# Minibinder swaps against a Vulcanisaeta inositol monophosphatase family protein

The binder covers a largely hydrophobic, helical surface on an inositol monophosphatase family protein from Vulcanisaeta, with serines and charged residues around its rim. The binder itself has 75 residues and three helices.

Target sequence: MVSIYVEPDANEKLLLGLREIYGRFGRFKIRSLGSASLEMVMASLGRFLAFMDLRSRLRIFDIAGAYVIARAMGIGVYTLGGGDLGGELVSSDRRFSVIVSRRRDFAGEFLRLIGS

Starting binder: SRRFRRLFVRGLLRILESGDPKSTVRDALDVVKQYREILPEEEDDDDEDDEEEEEEDKEILAFQIIAAEEVLAQL

Backbone model:
Amino acid sequence: MVSIYVEPDANEKLLLGLREIYGRFGRFKIRSLGSASLEMVMASLGRFLAFMDLRSRLRIFDIAGAYVIARAMGIGVYTLGGGDLGGELVSSDRRFSVIVSRRRDFAGEFLRLIGS
Amino acid sequence: SRRFRRLFVRGLLRILESGDPKSTVRDALDVVKQYREILPEEEDDDDEDDEEEEEEDKEILAFQIIAAEEVLAQL
Repeated sequence: MVSIYVEPDANEKLLLGLREIYGRFGRFKIRSLGSASLEMVMASLGRFLAFMDLRSRLRIFDIAGAYVIARAMGIGVYTLGGGDLGGELVSSDRRFSVIVSRRRDFAGEFLRLIGS
Repeated sequence: SRRFRRLFVRGLLRILESGDPKSTVRDALDVVKQYREILPEEEDDDDEDDEEEEEEDKEILAFQIIAAEEVLAQL
């Protein structure tokens, strides 16, 4: 299961990246539940293969609790640039995107696919 | 408010210094609950923008509580 926060104006690269990666890490279904914090935790627990919000509209406040939980569990929380979100949470009012997955190879491959 | 959000984020990030995952999640839950309780939801006659923003923030904090409780149930 992959959870994606998606709106009708979804990024075309997101859709193409999903098509390209499908099957490489198993077959998965897509859901959109509308709660970034809850979905991040589901990805951290391994109930979802990944959670993604690629709108670049998230605030630190929206997800800080889920981020602390993921870090406590040793789960990577990645930005679109591929870096860890950690340093940005303390000092930034920036809006951002995230990918959360227990599978670092999945997150890395997907980021490569949508970054090109 | 912007200051409230900054204090909340800073409070949560200090918890990352603990080494035990279960204690970290429990501490994070307590912080989120504390800040949700002090969120000024009863100052609805001061500023109409603040009322809508505070209700959205309260919902965001509620989801973070649910997330933390789900993790604690698994640990």

Every structure and every change in binding described here is computed, and none is measured. Each candidate is made from the best design so far, the incumbent, and compared with it.

## F63Y

The binder's F63, in helix 3, rests against the target's S35. With F63Y, the binder should bind about as avidly as the incumbent. Tyrosine keeps that contact, so its hydroxyl seems to add little, and a new salt bridge from binder R6 to target D93 brings no evident gain. The starting design stays.

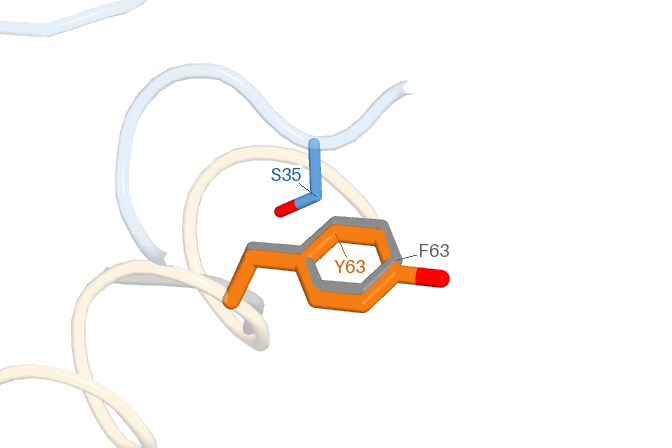
F63Y beside target S35, with the old side chain gray, the new one orange and target residues blue. The close-ups each come from a single predicted structure, whose polar contacts are dashed; the text goes by what most predictions agree on, which may be fewer bonds.

## V9F, D57R and E70L

In helix 1, binder V9 touches target I60. In helix 3, binder D57 pairs with target R59 and touches F61, while binder E70 pairs with target R47. The triple swap is predicted to be a far weaker hit than the incumbent, and is dropped.

The complex cannot be modelled reliably. A bulky ring at 9, a positive charge facing target R59 and the loss of both salt bridges are all possible causes, and none is isolated.

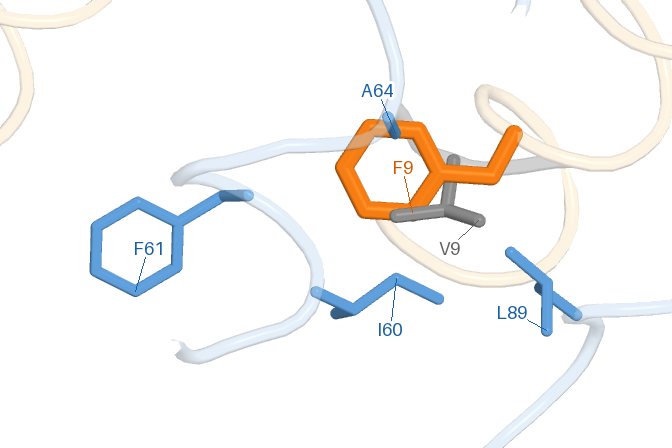
V9F with target I60, F61, A64 and L89.

## V71I

Binder V71, in helix 3, nestles among target V41, L45 and I69. Set against the incumbent, the V71I variant has worse predicted binding and is discarded. No dependable binding arrangement emerges. Isoleucine adds only a methyl group, which suggests that valine already fills the space.

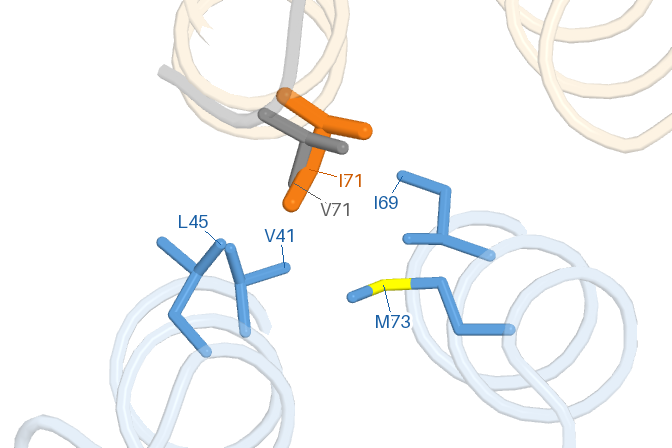
V71I with target V41, L45, I69 and M73.

## Q74N

Near the end of helix 3, binder Q74 lies against target L45 and hydrogen-bonds to R47. After Q74N, the expected affinity is about the same, so the incumbent stands. The shorter amide still reaches R47 but leaves L45, and binder R2 loses its salt bridge to target D93. Neither lost contact appears essential.

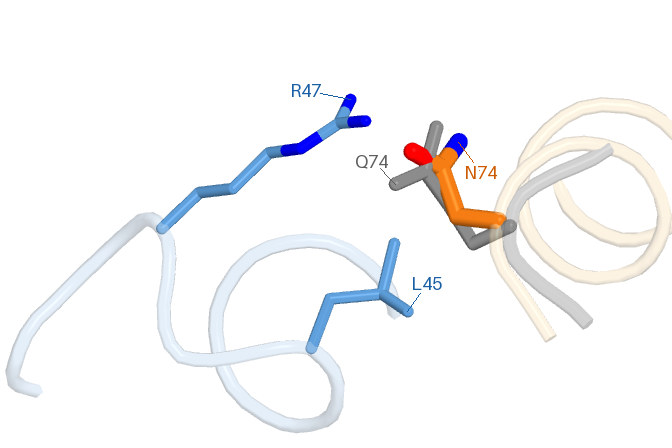
Q74N with target L45 and R47.

## A28V

Binder A28, in helix 2, only grazes target V68. With A28V, the binder should bind more avidly than the incumbent, and the swap is carried forward.

Valine meets target G65, V68 and I69, and binder I15 now reaches V68 too. Glycine has no side chain, so it probably leaves a hollow in the target helix that valine fills better than alanine.

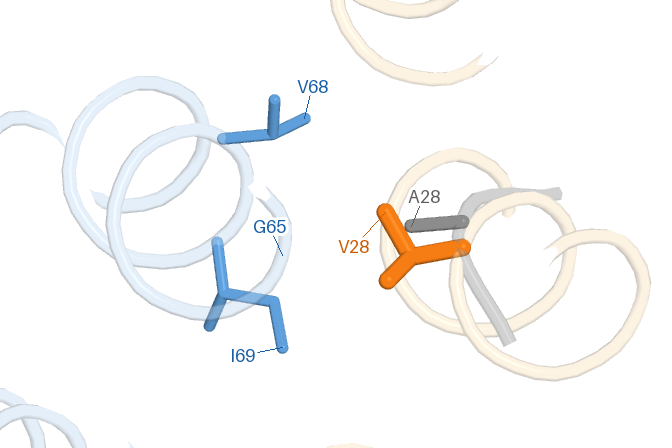
A28V with target G65, V68 and I69.

## E70V

In the incumbent, E70 of helix 3 lies against target M42 and R47 and forms a salt bridge with the latter. The E70V binder is predicted to be a stronger hit and becomes the incumbent.

Valine merely brushes target L38 and L45. Binder A67 trades target L38 for S37, and binder P21 eases off target A72. These contacts do not explain the gain, though shedding a charge beside hydrophobic residues may outweigh the lost salt bridge.

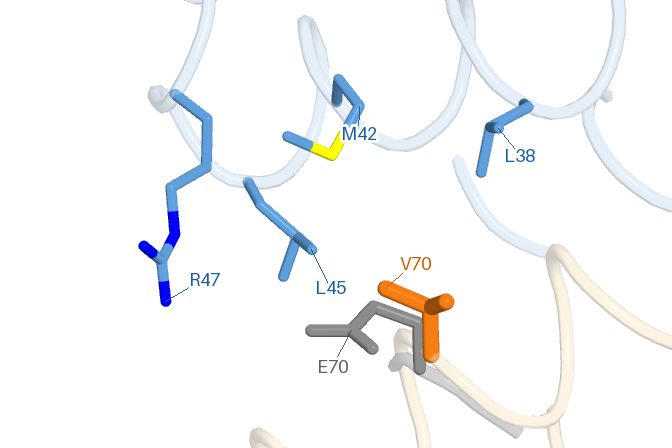
E70V with target L38, M42, L45 and R47.

## V25T

Binder V25, in helix 2, sits against target I69. Compared with the incumbent, V25T is computed to bind far worse and is rejected. Its placement on the target is uncertain. Threonine is close to valine in shape, so the likely cost is a hydroxyl in a hydrophobic spot with no hydrogen-bond partner.

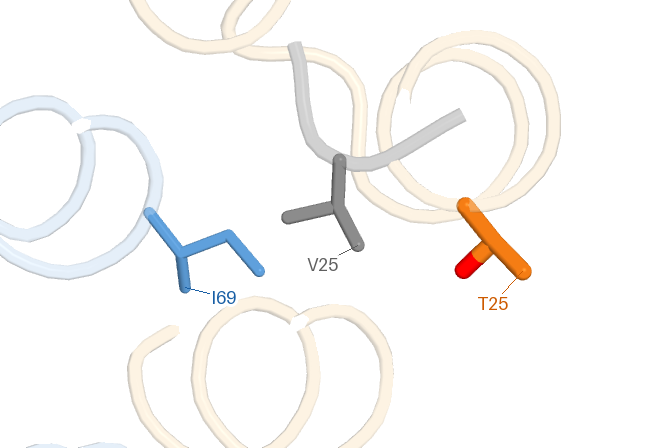
V25T near target I69, with the variant laid onto the earlier design's pose.

## A67L

Binder A67, in helix 3, faces target S37 and V41. After A67L, the predicted affinity is far lower, and alanine stays.

Leucine adds target L38, and binder P21 regains target A72. However, binder V28 leaves target G65, binder F63 leaves target S35, and binder Q64 loses its hydrogen bond to the target's D62 backbone. The larger side chain probably props the surfaces apart.

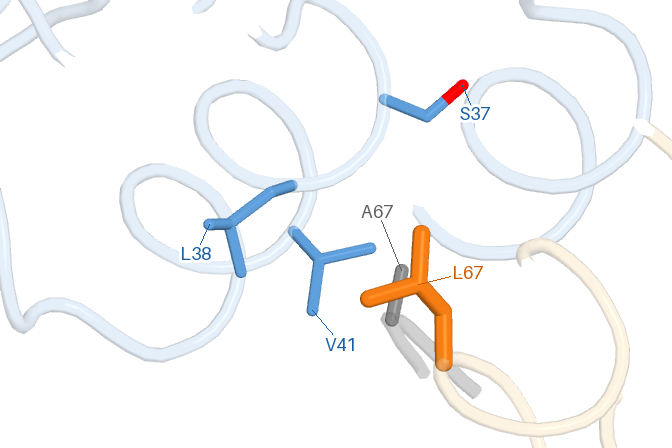
A67L with target S37, L38 and V41.

## F63E

This candidate puts glutamate in place of binder F63, which still touches target S35. It should bind about as avidly as the incumbent, which is retained. Glutamate also lies against S35. With a charge serving as well as a ring, the position is probably partly exposed to water.

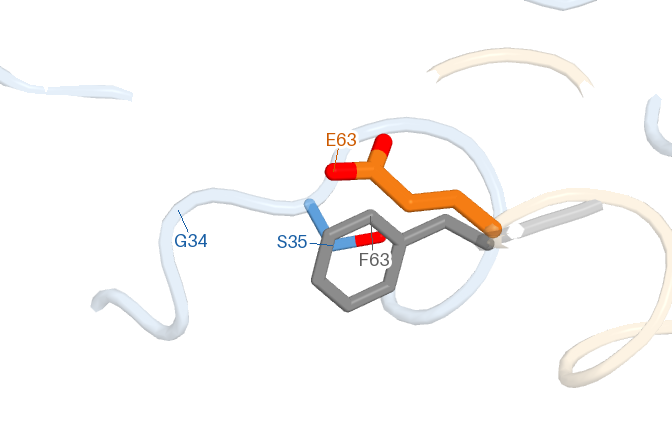
F63E with target G34 and S35.

## I60H, I66V and A68F

All three swaps fall in helix 3. Binder I60 rests on target F61 and D62, binder I66 skims target L38, and binder A68 skims target I69. The combination is predicted to be a weaker hit than the incumbent and is set aside.

H60 hydrogen-bonds to target D62 but gives up F61, V66 has no lasting contact, and F68 spreads across target S37, V41, G65, A66 and I69. Among other shifts, binder V9 and L13 lose target F61 and Y67, respectively. Crowding at 68 or lost packing at 60 could be responsible, but the candidate cannot separate them.

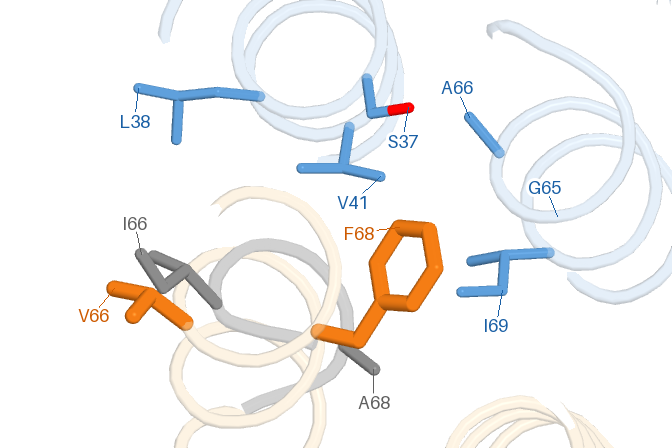
A68F and I66V with target S37, L38, V41, G65, A66 and I69.

## Q74N alongside A28V and E70V

Q74N returns on the current incumbent, where Q74 still touches target L45 and hydrogen-bonds to R47. The variant's computed binding is roughly equivalent, so glutamine remains. This time asparagine keeps both contacts, and binder V9 picks up target V90. Side-chain length seems to matter little at this edge.

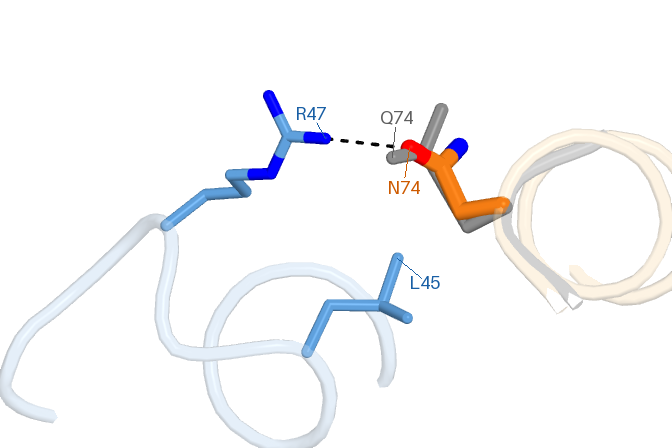
Q74N with target L45 and R47.

## L16F, P21S and L61E

Binder L16, in helix 1, contacts target V68 and R71. The binder's P21, in helix 2, brushes target A72, and its L61, in helix 3, lies on target F61. After these swaps, the expected affinity is far lower, and none is kept.

No trustworthy complex is obtained. Burying a charge against target F61 is one plausible cause, but added bulk at 16 or the loss of a rigid proline could also contribute.

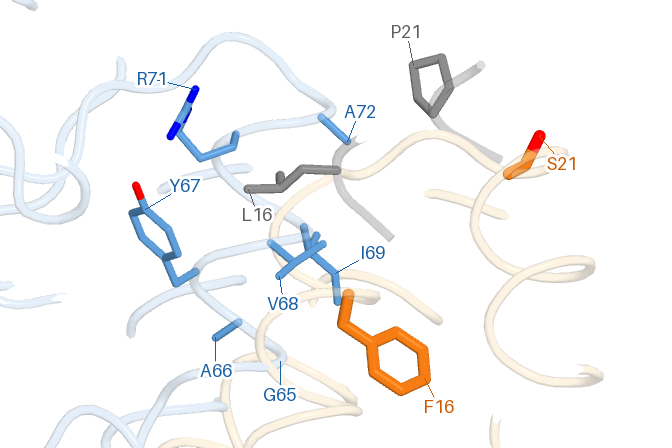
L16F and P21S near target G65, A66, Y67, V68, I69, R71 and A72, with the variant laid onto the earlier design's pose.

## I66E

Binder I66, in helix 3, makes only glancing contact with target L38. With I66E, the binder should bind about as avidly as the incumbent, which stays. Glutamate settles against L38, and binder P21 closes on target A72. The charged tip can presumably remain in water at this peripheral position.

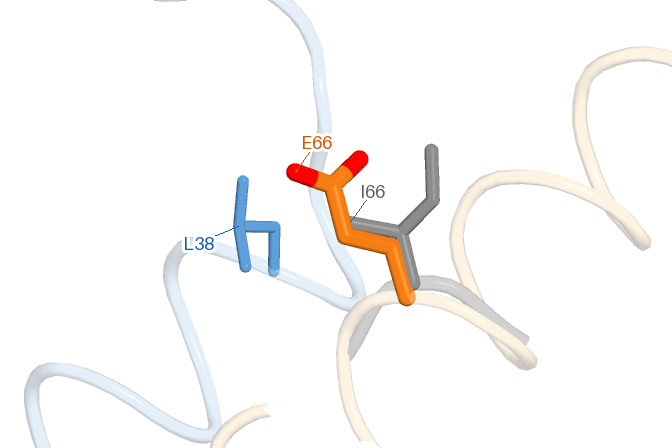
I66E with target L38.

## A67Q

Here glutamine replaces binder A67, opposite target S37 and V41. The result is predicted to be a far weaker hit than the incumbent and goes no further.

Glutamine hydrogen-bonds to target S37 and reaches L38. As with leucine, though, binder V28 leaves target G65 and binder Q64 loses the target's D62 backbone. Binder I60 also comes away from D62. Similar losses from polar and nonpolar swaps point to size as the problem.

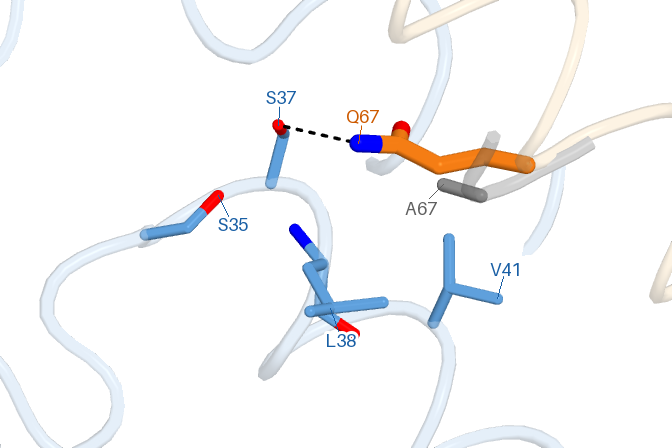
A67Q with target S35, S37, L38 and V41.

## Q74F

Phenylalanine replaces binder Q74, the amide that touches target L45 and hydrogen-bonds to R47. Weighed against the incumbent, the variant has about equivalent predicted binding and is not adopted. The ring lies against both residues without the hydrogen bond. Together with asparagine, it suggests a permissive position.

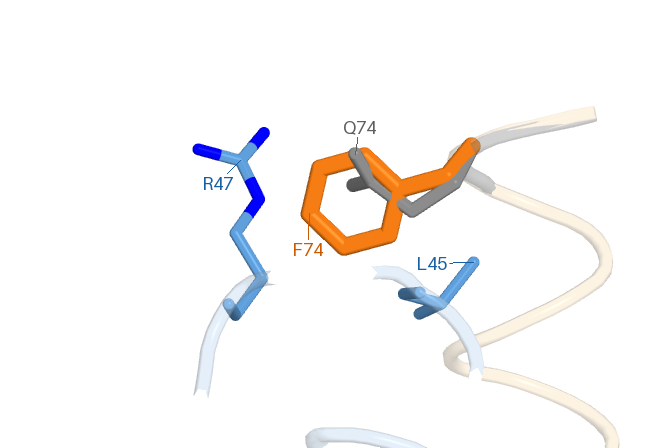
Q74F with target L45 and R47.

## L12V, E56D and F63E

Binder L12, in helix 1, sits on target A64. In helix 3, binder E56 has no stable contact with the target, and binder F63 touches target S35. After these swaps, the predicted affinity is higher, and all three enter the incumbent.

V12 touches target V68 as well as A64, D56 stays clear of the target, and E63 keeps S35. F63E alone made little difference, so a better fit at 12 is a reasonable guess, but neither L12V nor E56D is tested separately.

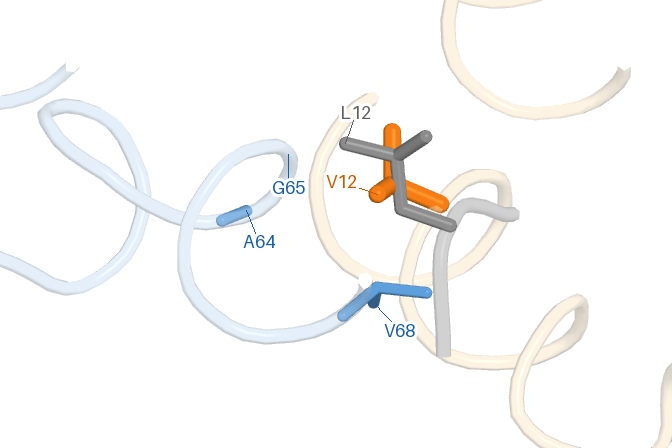
L12V with target A64, G65 and V68.

## R5Y

Binder R5, in helix 1, leans on target F61 with its positive charge near target R59. With R5Y, the binder should bind about as avidly as the incumbent, so arginine stays. Tyrosine keeps F61 and removes the like-charge pairing, while binder E63 gains a hydrogen bond to target S35. The repulsion probably costs little, perhaps because water screens it.

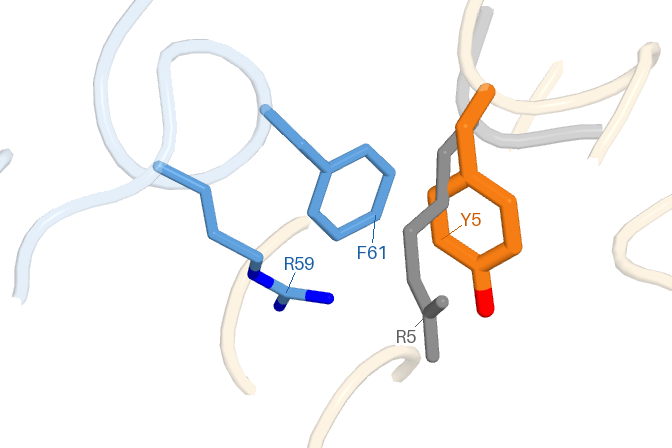
R5Y with target R59 and F61.

## I60F

Binder I60, in helix 3, lies against target F61 and D62. The I60F binder is predicted to be a far weaker hit than the incumbent and is dropped.

Phenylalanine keeps both partners, and some contacts form elsewhere, but the binder's L61, V28 and L13 lose target F61, G65 and Y67, respectively. Losses in all three helices suggest that the ring shifts the whole binder. The earlier candidate carrying histidine here also fared worse, though with other swaps present.

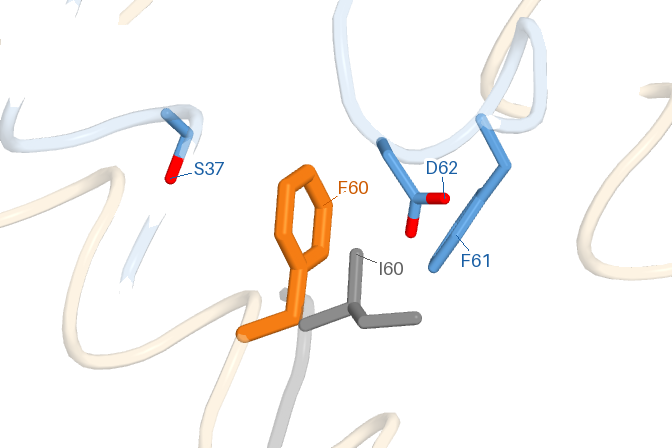
I60F with target S37, F61 and D62.

## The final design

The best design carries L12V, A28V, E56D, F63E and E70V. It is predicted to bind far better than the starting binder, and its interface is modelled with confidence.

Final binder: SRRFRRLFVRGVLRILESGDPKSTVRDVLDVVKQYREILPEEEDDDDEDDEEEEEDDKEILAEQIIAAEVVLAQL

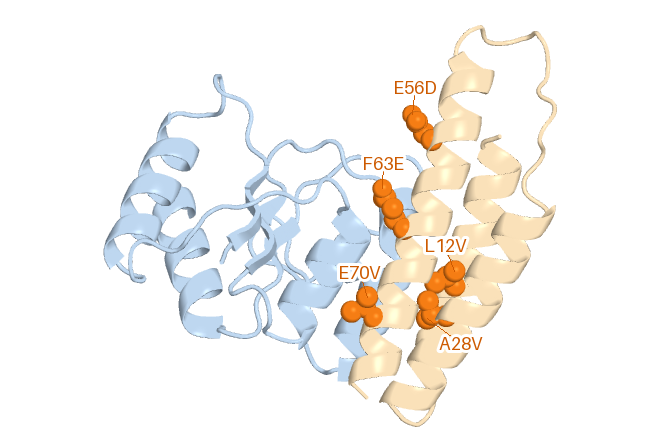
The final complex, with the target pale blue, the binder pale orange and side chains that differ from the start as orange spheres.

## What this target wants

The predictions favor close, hydrophobic packing along the target helix that runs through F61, A64, G65, V68, I69 and A72. Binder F8, V9, I60 and L61 surround target F61, while binder V12, I15, L16 and V28 gather on target V68. Binder Q64 supplies hydrogen bonds to the target backbone at F61, D62 and G65. It is never swapped, so its importance is inferred from the structure.

In the center, the predictions favor compact nonpolar side chains: valine at binder positions 25, 28 and 71, alanine at 67 and isoleucine at 60. Valine also beats glutamate at 70 and is part of the favorable combination at 12. Positions 5, 63, 66 and 74 accept quite different chemistry with little predicted effect.

The swaps to avoid are a hydroxyl at 25 and added bulk at 60, 67 or 71. A larger side chain appears to help where there is room, as at 28, but at 60 and 67 it costs contacts across the rest of the interface.